User: Which surface of the transcription antitermination protein NusB does this minibinder cover?

Target: MKKSARRQSRELATQGLYQWLLSNASSGEIDAQLRGALGYDKADKELLEAILHGVIREHATLVEALTPSLDRPIEQLSPVERAVLLIATFELTHHVETPYRVIINEAVELAKTFGGSDGYKYVNGVLDKLAAKLRPAETQARRNG

Starting binder: GLKLSPARIKQMRKNFNDEVDRATKWFVKKRGIKSEKGKKKLRKEIKDEYEPVLEKIILLDNQQKQ

Predicted complex (target, then binder):
């Protein structure tokens, strides 16, 4: 099945944020590296840049929003879980035209692509709680329908 | 595109090990593991879970055409 340009963007953003979490790399250095990465030419570059730079710029605020939905301090999550959850939190907050279920599904798929265990189940559970807080009208309508 | 420098990879591997150690310490405390053999086993399990992602990122960088 052919991968969408937007999914490709989220995969690249995951790679870039993983580097950012584990190194001193700037967003500009990560941008430069991602331009040579496999799949960059097929990505939605606007979405990639929005996610990558937005997560880095708003990191503290996104962590604050995410933390009540976690069962432990965010620094105790694997780096890939942190990257995936930050992307999803950013999109739930800023990409209001993207349905919350799409954002959660993409996060679960990222966790499956990069993780080798049941981490995607944890990601799904966290984001179900978070979406109820960040998208109450959308999530409440779904429960009543 | 710009490849990960050897210095960046070294920093990522060091920070990766710190992440494994931090997670191990938290789960050791949460589960009440007292023995050094038990702590070592848990650390290996956490490392085995986390490490494939690190190696995938490094491998994907090595596949760049530039």
């Amino acid at each position: 099945m052919k991968k969408s340009a937007r999914r490709q963007s989220r995969e690249l953003a995951t790679q870039g944020l993983y580097q950012w979490l584990l190194s001193n790399a700037s967003s500009g250095e990560i941008d430069a590296q991602l331009r040579g990465a496999l799949g960059y030419d097929k990505a939605d570059k606007e979405l990639l840049e929005a996610i990558l730079h937005g997560v880095i710029r708003e990191h503290a605020t996104l962590v604050e929003a995410l933390t009540p939905s976690l069962d432990r301090p965010i620094e105790q999550l694997s780096p890939v879980e942190r990257a995936v959850l930050l992307i999803a939190t950013f999109e739930l907050t800023h990409h209001v035209e993207t349905p919350y279920r799409v954002i959660i599904n993409e996060a679960v798929e990222l966790a499956k692509t990069f993780g080798g265990s049941d981490g995607y189940k944890y990601v799904n559970g966290v984001l179900d709680k978070l979406a109820a807080k960040l998208r109450p009208a959308e999530t409440q309508a779904r429960r009543n329908g | 595109g710009l490849k990960l420098s050897p210095a960046r990879i070294k920093q990522m591997r060091k920070n990766f090990n710190d992440e494994v150690d931090r997670a191990t310490k938290w789960f050791v405390k949460k589960r009440g593991i007292k023995s050094e053999k038990g702590k070592k086993k848990l650390r290996k399990e956490i490392k085995d879970e986390y490490e494939p992602v690190l190696e995938k990122i490094i491998l994907l960088d090595n596949q760049q055409k530039q």

Advisor: Its two helices lie across the target's helical stretch from Gln15 to Leu22 and the neighboring Pro79, Val80 and Phe114, with polar residues such as Glu29, Gln33 and Arg82 nearby. All structures and binding effects here are computed predictions, not measurements. The starting binder is our initial working design.

User: Is Met12Phe, in the binder's first helix, expected to enhance or reduce affinity?

Advisor: Expected to reduce it sharply. Met12 nestles against the target's Tyr18, Gln19 and Leu22. Phenylalanine trades Tyr18 for Ser23, and the binder's Val53 loses target Phe114. A rigid ring probably fits poorly where a flexible chain can settle.

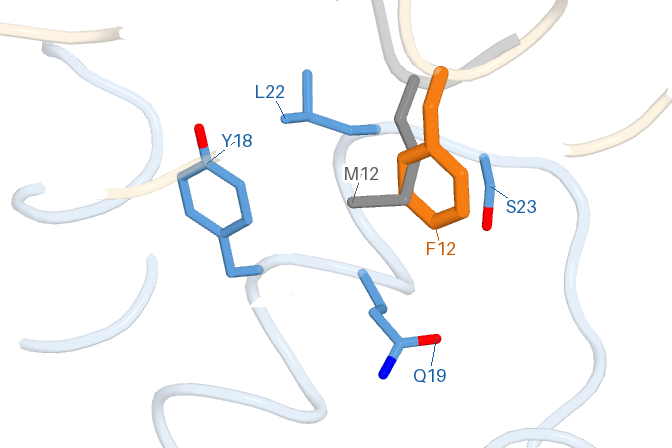
Met12Phe near target Tyr18, Gln19, Leu22 and Ser23, with the old side chain gray, the new one orange and target residues blue. Here and below, any dashes link polar atoms that lie close in one sampled model; the text goes by what most predictions agree on, which may be fewer bonds.

User: Would Ala23Leu tighten or loosen the grip on the target?

Advisor: Loosen it greatly, by prediction. Ala23, in the first helix, only grazes the target's Gln76, and with leucine the binder cannot be placed reliably. There may be too little room for a larger side chain.

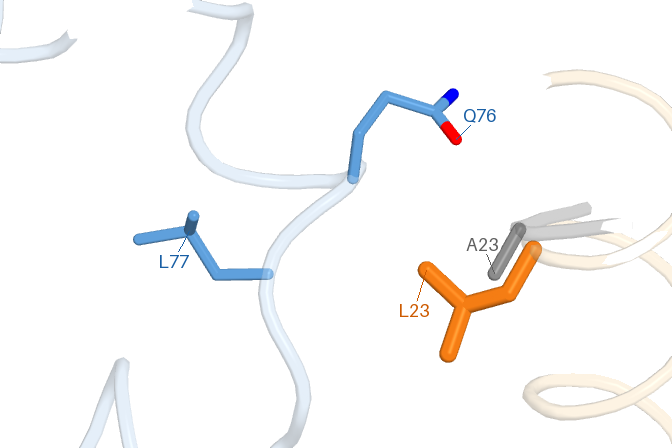
Ala23Leu beside target Gln76 and Leu77.

User: Does Glu49Asp/Gln64Arg hurt or help binding?

Advisor: It is predicted to hurt. In the second helix, aspartate keeps Glu49's hydrogen bond to target Ser117 and escapes the like charge of target Glu81. In the tail, Gln64 lies against the target's Gly36 and Ala37, whereas arginine gives up Ala37 and bonds to the Gln33 backbone. These contacts don't explain the decline.

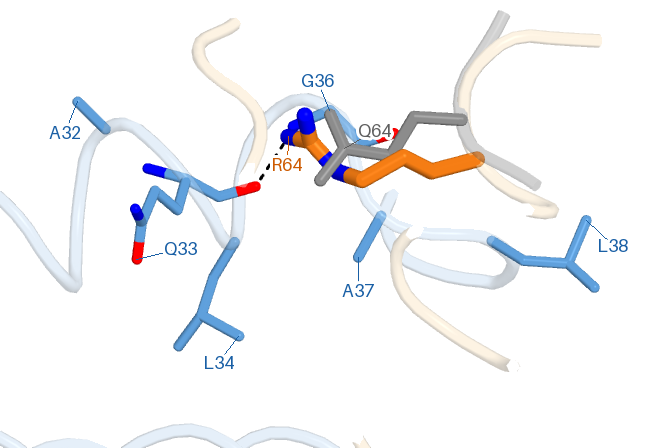
Gln64Arg near target Gln33, Gly36 and Ala37.

User: How does Arg22Ser compare with the working design?

Advisor: It probably underperforms by a wide margin. Arg22, in the first helix, sits near the target's Arg82, also positive. Serine removes that pairing and hydrogen-bonds to target Gln76, but the binder's Glu19 loses target Pro79. Arginine may support the helix or its placement in a way the contacts don't reveal.

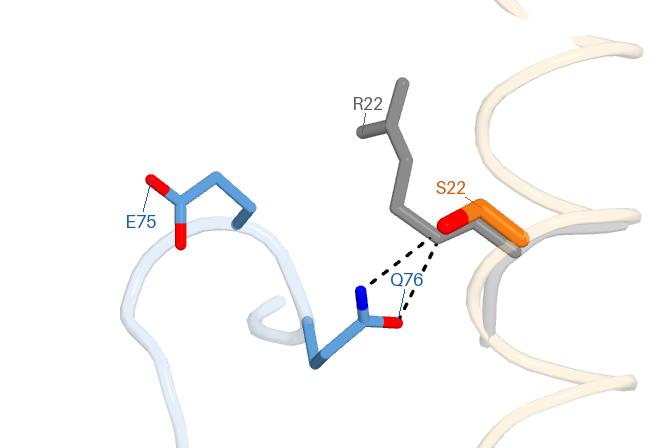
Arg22Ser with target Glu75 and Gln76.

User: Is Arg22Glu/Ile57Ser expected to raise or lower affinity?

Advisor: Expected to lower it greatly, with no dependable binding arrangement. Glutamate could in principle attract the target's Arg82, while serine removes a second-helix hydrophobic side chain from among target Gln15, Tyr18 and Phe114. Either change could be responsible.

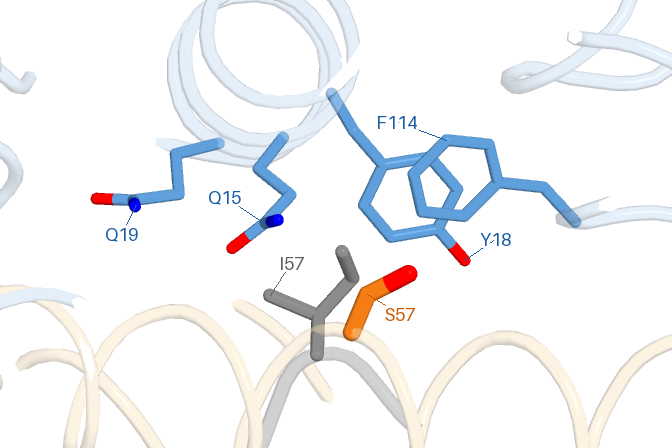
Ile57Ser, overlaid on the earlier design's pose, with target Gln15, Tyr18 and Phe114.

User: Would Leu2Glu/Arg22Leu tighten or loosen the grip?

Advisor: Loosen it considerably, in the model. Leu2, in the opening loop, rests on target Ala32, while glutamate finds no lasting partner. The binder adopts a different pose, with Leu22 against the target's Ser4, Arg7 and Glu106, so these new contacts accompany a departure from the original fit.

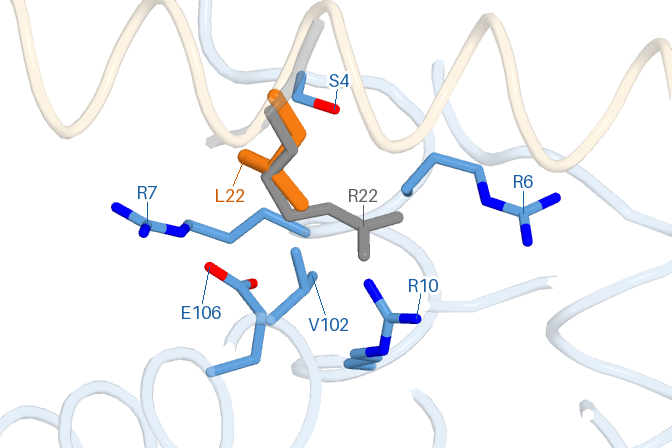
Arg22Leu, with the old binder overlaid on the new pose, near target Ser4, Arg7 and Glu106.

User: Does Arg8Tyr/Arg22Thr hurt or help?

Advisor: It hurts badly in the prediction, leaving the binder's position uncertain. Arg8, in the first helix, touches target Ala25 and forms a salt bridge with target Glu29, which neutral tyrosine cannot do. Since Arg22 also changes, that bridge cannot take sole blame.

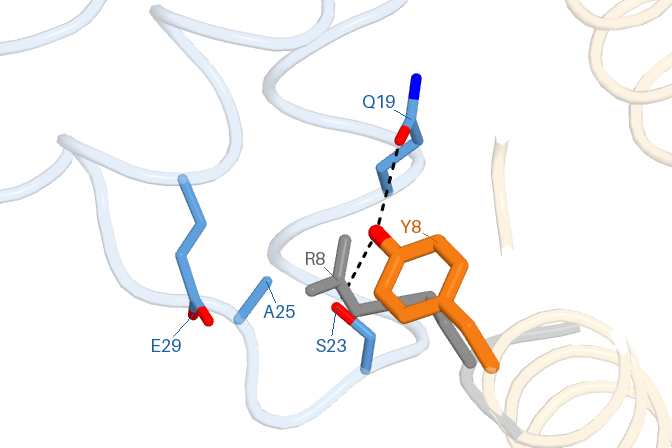
Arg8Tyr with target Gln19, Ser23, Ala25 and Glu29.

User: How does Glu49Phe/Gln63Ile measure up to the working design?

Advisor: It probably falls far short, and no trustworthy pose emerges. Phenylalanine cannot replace Glu49's hydrogen bond to target Ser117, and Gln63, in the tail, only brushes target Leu38. Both changes may put hydrophobic groups in places better suited to polar ones.

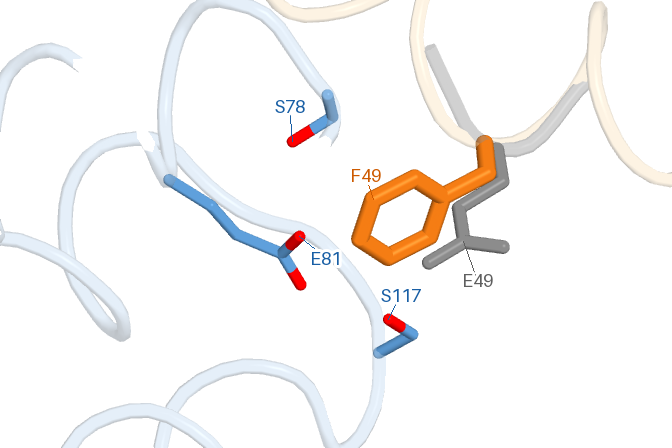
Glu49Phe, overlaid on the earlier design's pose, with target Ser78, Glu81 and Ser117.

User: Is Gln11Glu/Tyr50Trp expected to enhance or reduce affinity?

Advisor: Expected to enhance it greatly, and this becomes the working design. In the first helix, Glu11 keeps glutamine's contact with target Ser23 and adds hydrogen bonds to the backbone and side chain of target Asn24. In the second, Tyr50 covers the target's Ser78 and Pro79, and the broader tryptophan also reaches Gln76 and Leu77. Both changes plausibly contribute. Elsewhere, the binder's Leu2 moves toward target Gln15, Gln19 and Leu34, and its Asp61 loses a hydrogen bond to target Gln33.

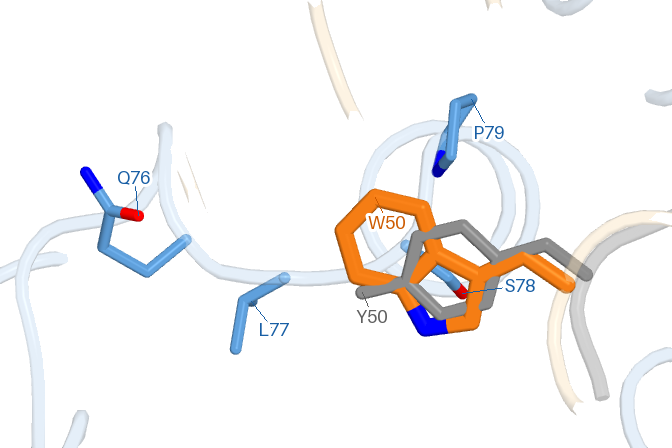
Tyr50Trp with target Gln76, Leu77, Ser78 and Pro79.

User: Would Gly1Ala/Asn15Gln tighten or loosen that design's grip?

Advisor: Loosen it, the prediction says. Gly1's backbone hydrogen-bonds to target Gln15, whereas alanine just skims the region around target Gly36. In the first helix, glutamine still touches target Leu22 but loses Asn15's hydrogen bond to its backbone, perhaps by being too long. Either lost bond could matter.

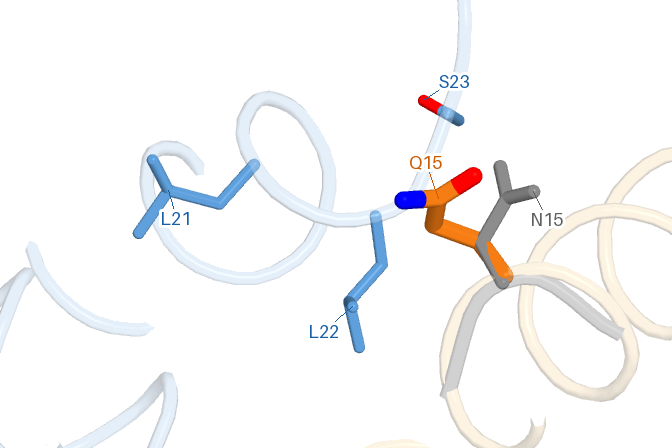
Asn15Gln beside target Leu21, Leu22 and Ser23.

User: Does Trp50Glu hurt or help?

Advisor: It is predicted to hurt severely. Tryptophan spans the target from Gln76 to Pro79, while glutamate scarcely reaches Ser78, and the binder's Leu54 loses its backbone bond to target Tyr18. This suggests the patch wants a broad ring over a charge, though it doesn't settle how much tryptophan gains over tyrosine.

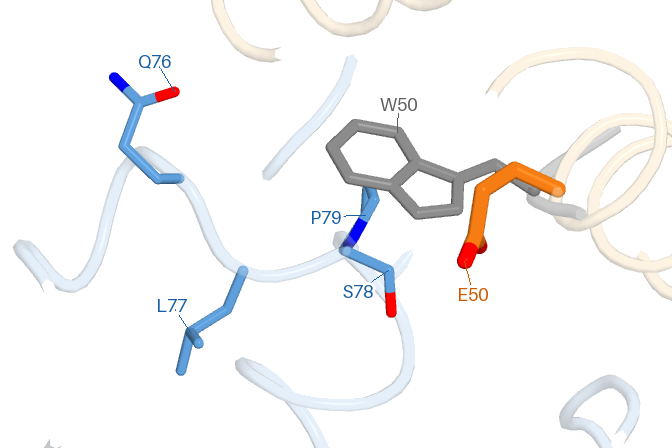
Trp50Glu with target Gln76, Leu77, Ser78 and Pro79.

User: How does Phe16Trp compare with the working design?

Advisor: It probably matches it, and Phe16 stays. Either ring leans from the first helix onto target Leu22, so the extra bulk seems tolerated without finding a new partner.

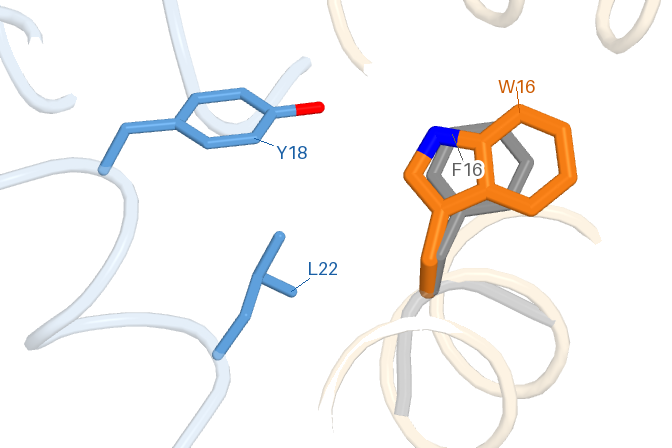
Phe16Trp near target Tyr18 and Leu22.

User: Is Lys3Arg expected to raise or lower affinity?

Advisor: Expected to do neither, so lysine remains. Lys3, in the opening loop, touches target Gly36 and bonds to its backbone, while arginine only grazes target Gln33. That loop bond appears dispensable.

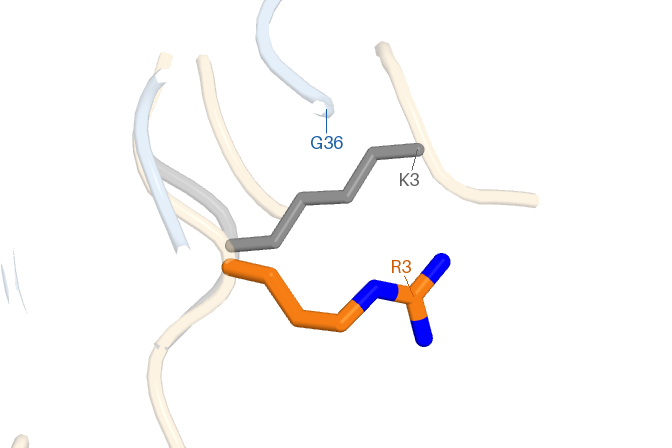
Lys3Arg near target Gly36.

User: Would Leu4Ile/Val53Thr tighten or loosen the grip?

Advisor: Neither, likely, and the pair is not kept. In the opening loop, isoleucine meets target Gln19 as leucine does. In the second helix, threonine retains valine's contacts with the target's Tyr18, Val80 and Phe114 and adds a hydrogen bond to the Phe114 backbone. That bond may merely repay the cost of burying a hydroxyl.

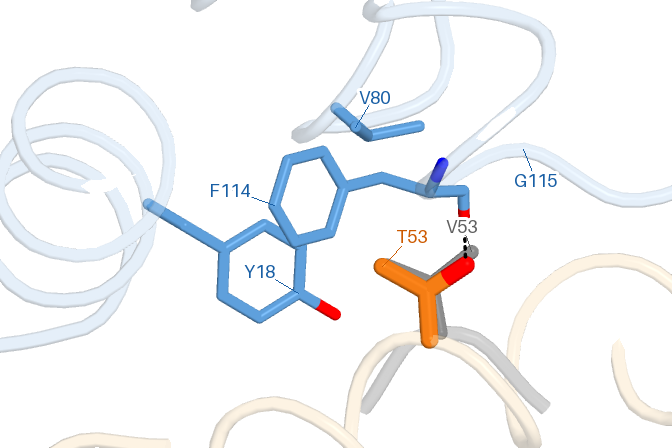
Val53Thr among target Tyr18, Val80, Phe114 and Gly115.

User: Does Asp61Phe hurt or help?

Advisor: It is predicted to help, and it joins the working design. Asp61, late in the second helix, has no stable partner at this stage. Phenylalanine settles against the target's Gln15, Gln19, Gln33 and Leu34, largely taking over the site from the binder's Leu2. A ring held on a helix may cover the leucine and the glutamines' carbon chains more steadily than a loop residue can.

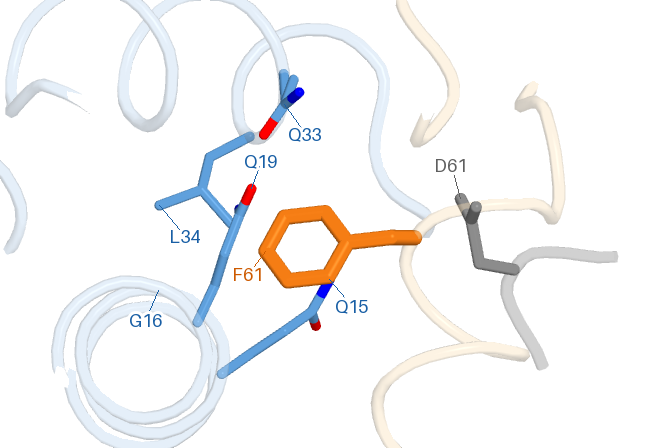
Asp61Phe with target Gln15, Gln19, Gln33 and Leu34.

User: How does Leu54Phe compare with this working design?

Advisor: It probably performs about the same, so Leu54 stays. Both second-helix residues lie against target Tyr18 and bond to it through their backbone. Phenylalanine also reaches target Leu22, with no evident benefit.

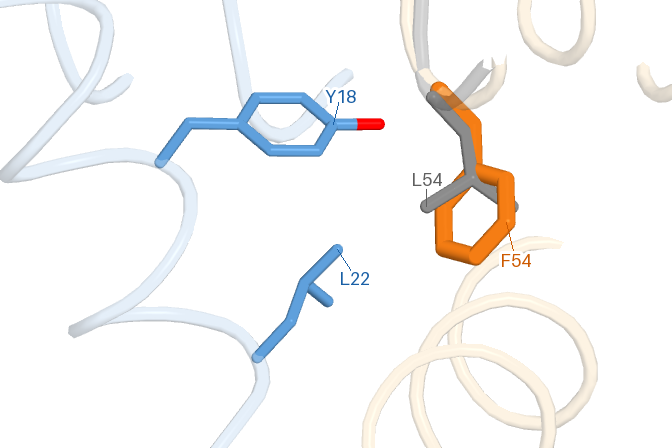
Leu54Phe beside target Tyr18 and Leu22.

User: Is Lys56Val expected to enhance or reduce affinity?

Advisor: Expected to do neither, and lysine is retained. From the second helix, Lys56 bonds to the target's Thr113 backbone and touches Phe114, while valine makes no persistent contact. Lysine's interactions may be too exposed to water to add much.

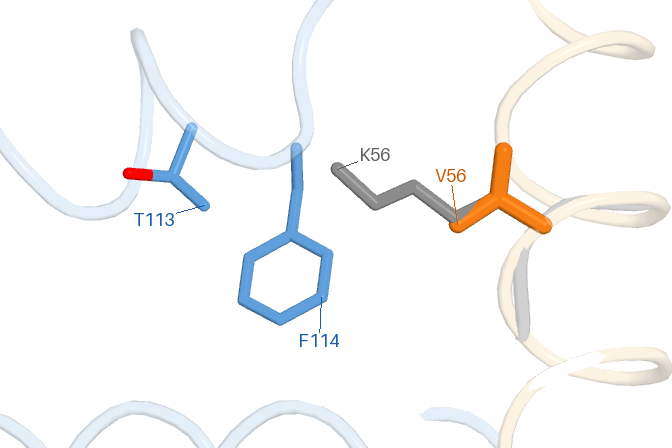
Lys56Val near target Thr113 and Phe114.

User: Which design comes out best overall?

Advisor: The one carrying Gln11Glu/Tyr50Trp/Asp61Phe. It is predicted to bind far better than the start, with a confidently modelled interface.

Final binder: GLKLSPARIKEMRKNFNDEVDRATKWFVKKRGIKSEKGKKKLRKEIKDEWEPVLEKIILLFNQQKQ

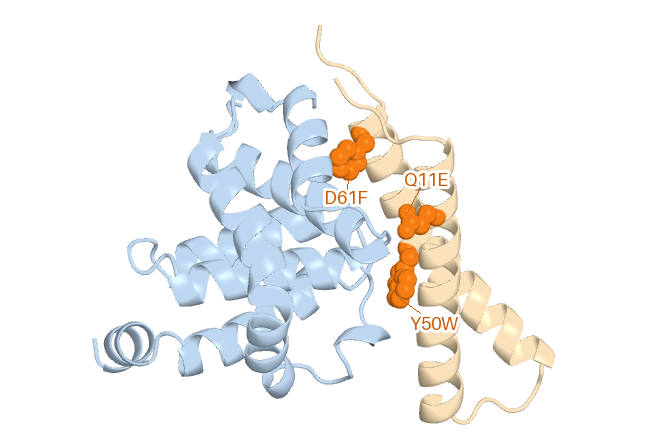
The final complex, with the target pale blue, the binder pale orange and side chains that differ from the start as orange spheres.

User: What does this target want from a binder?

Advisor: The predictions favor large aromatic side chains at two binder positions: Trp50 over the target's Leu77 to Pro79, and Phe61 against its Gln15, Gln19, Gln33 and Leu34. Between them, flexible Met12 and aliphatic Val53, Leu54 and Ile57 surround target Tyr18, with Val53 and Ile57 also meeting Phe114.

Around that core, the favored design pairs binder Arg8 with target Glu29, Glu11 with Asn24, Asn15 with the Leu22 backbone, Glu19 with Arg82 and Glu49 with Ser117, although none of these polar residues is changed on its own. Binder positions 3, 16, 54 and 56 tolerate the substitutions tried, as do 4 and 53 together.

The predictions argue against phenylalanine at binder position 12, extra bulk at 23 and a negative charge at 50. They also favor keeping Arg22 despite the like charge nearby, since every design that replaces it fares much worse, though only serine is tried alone.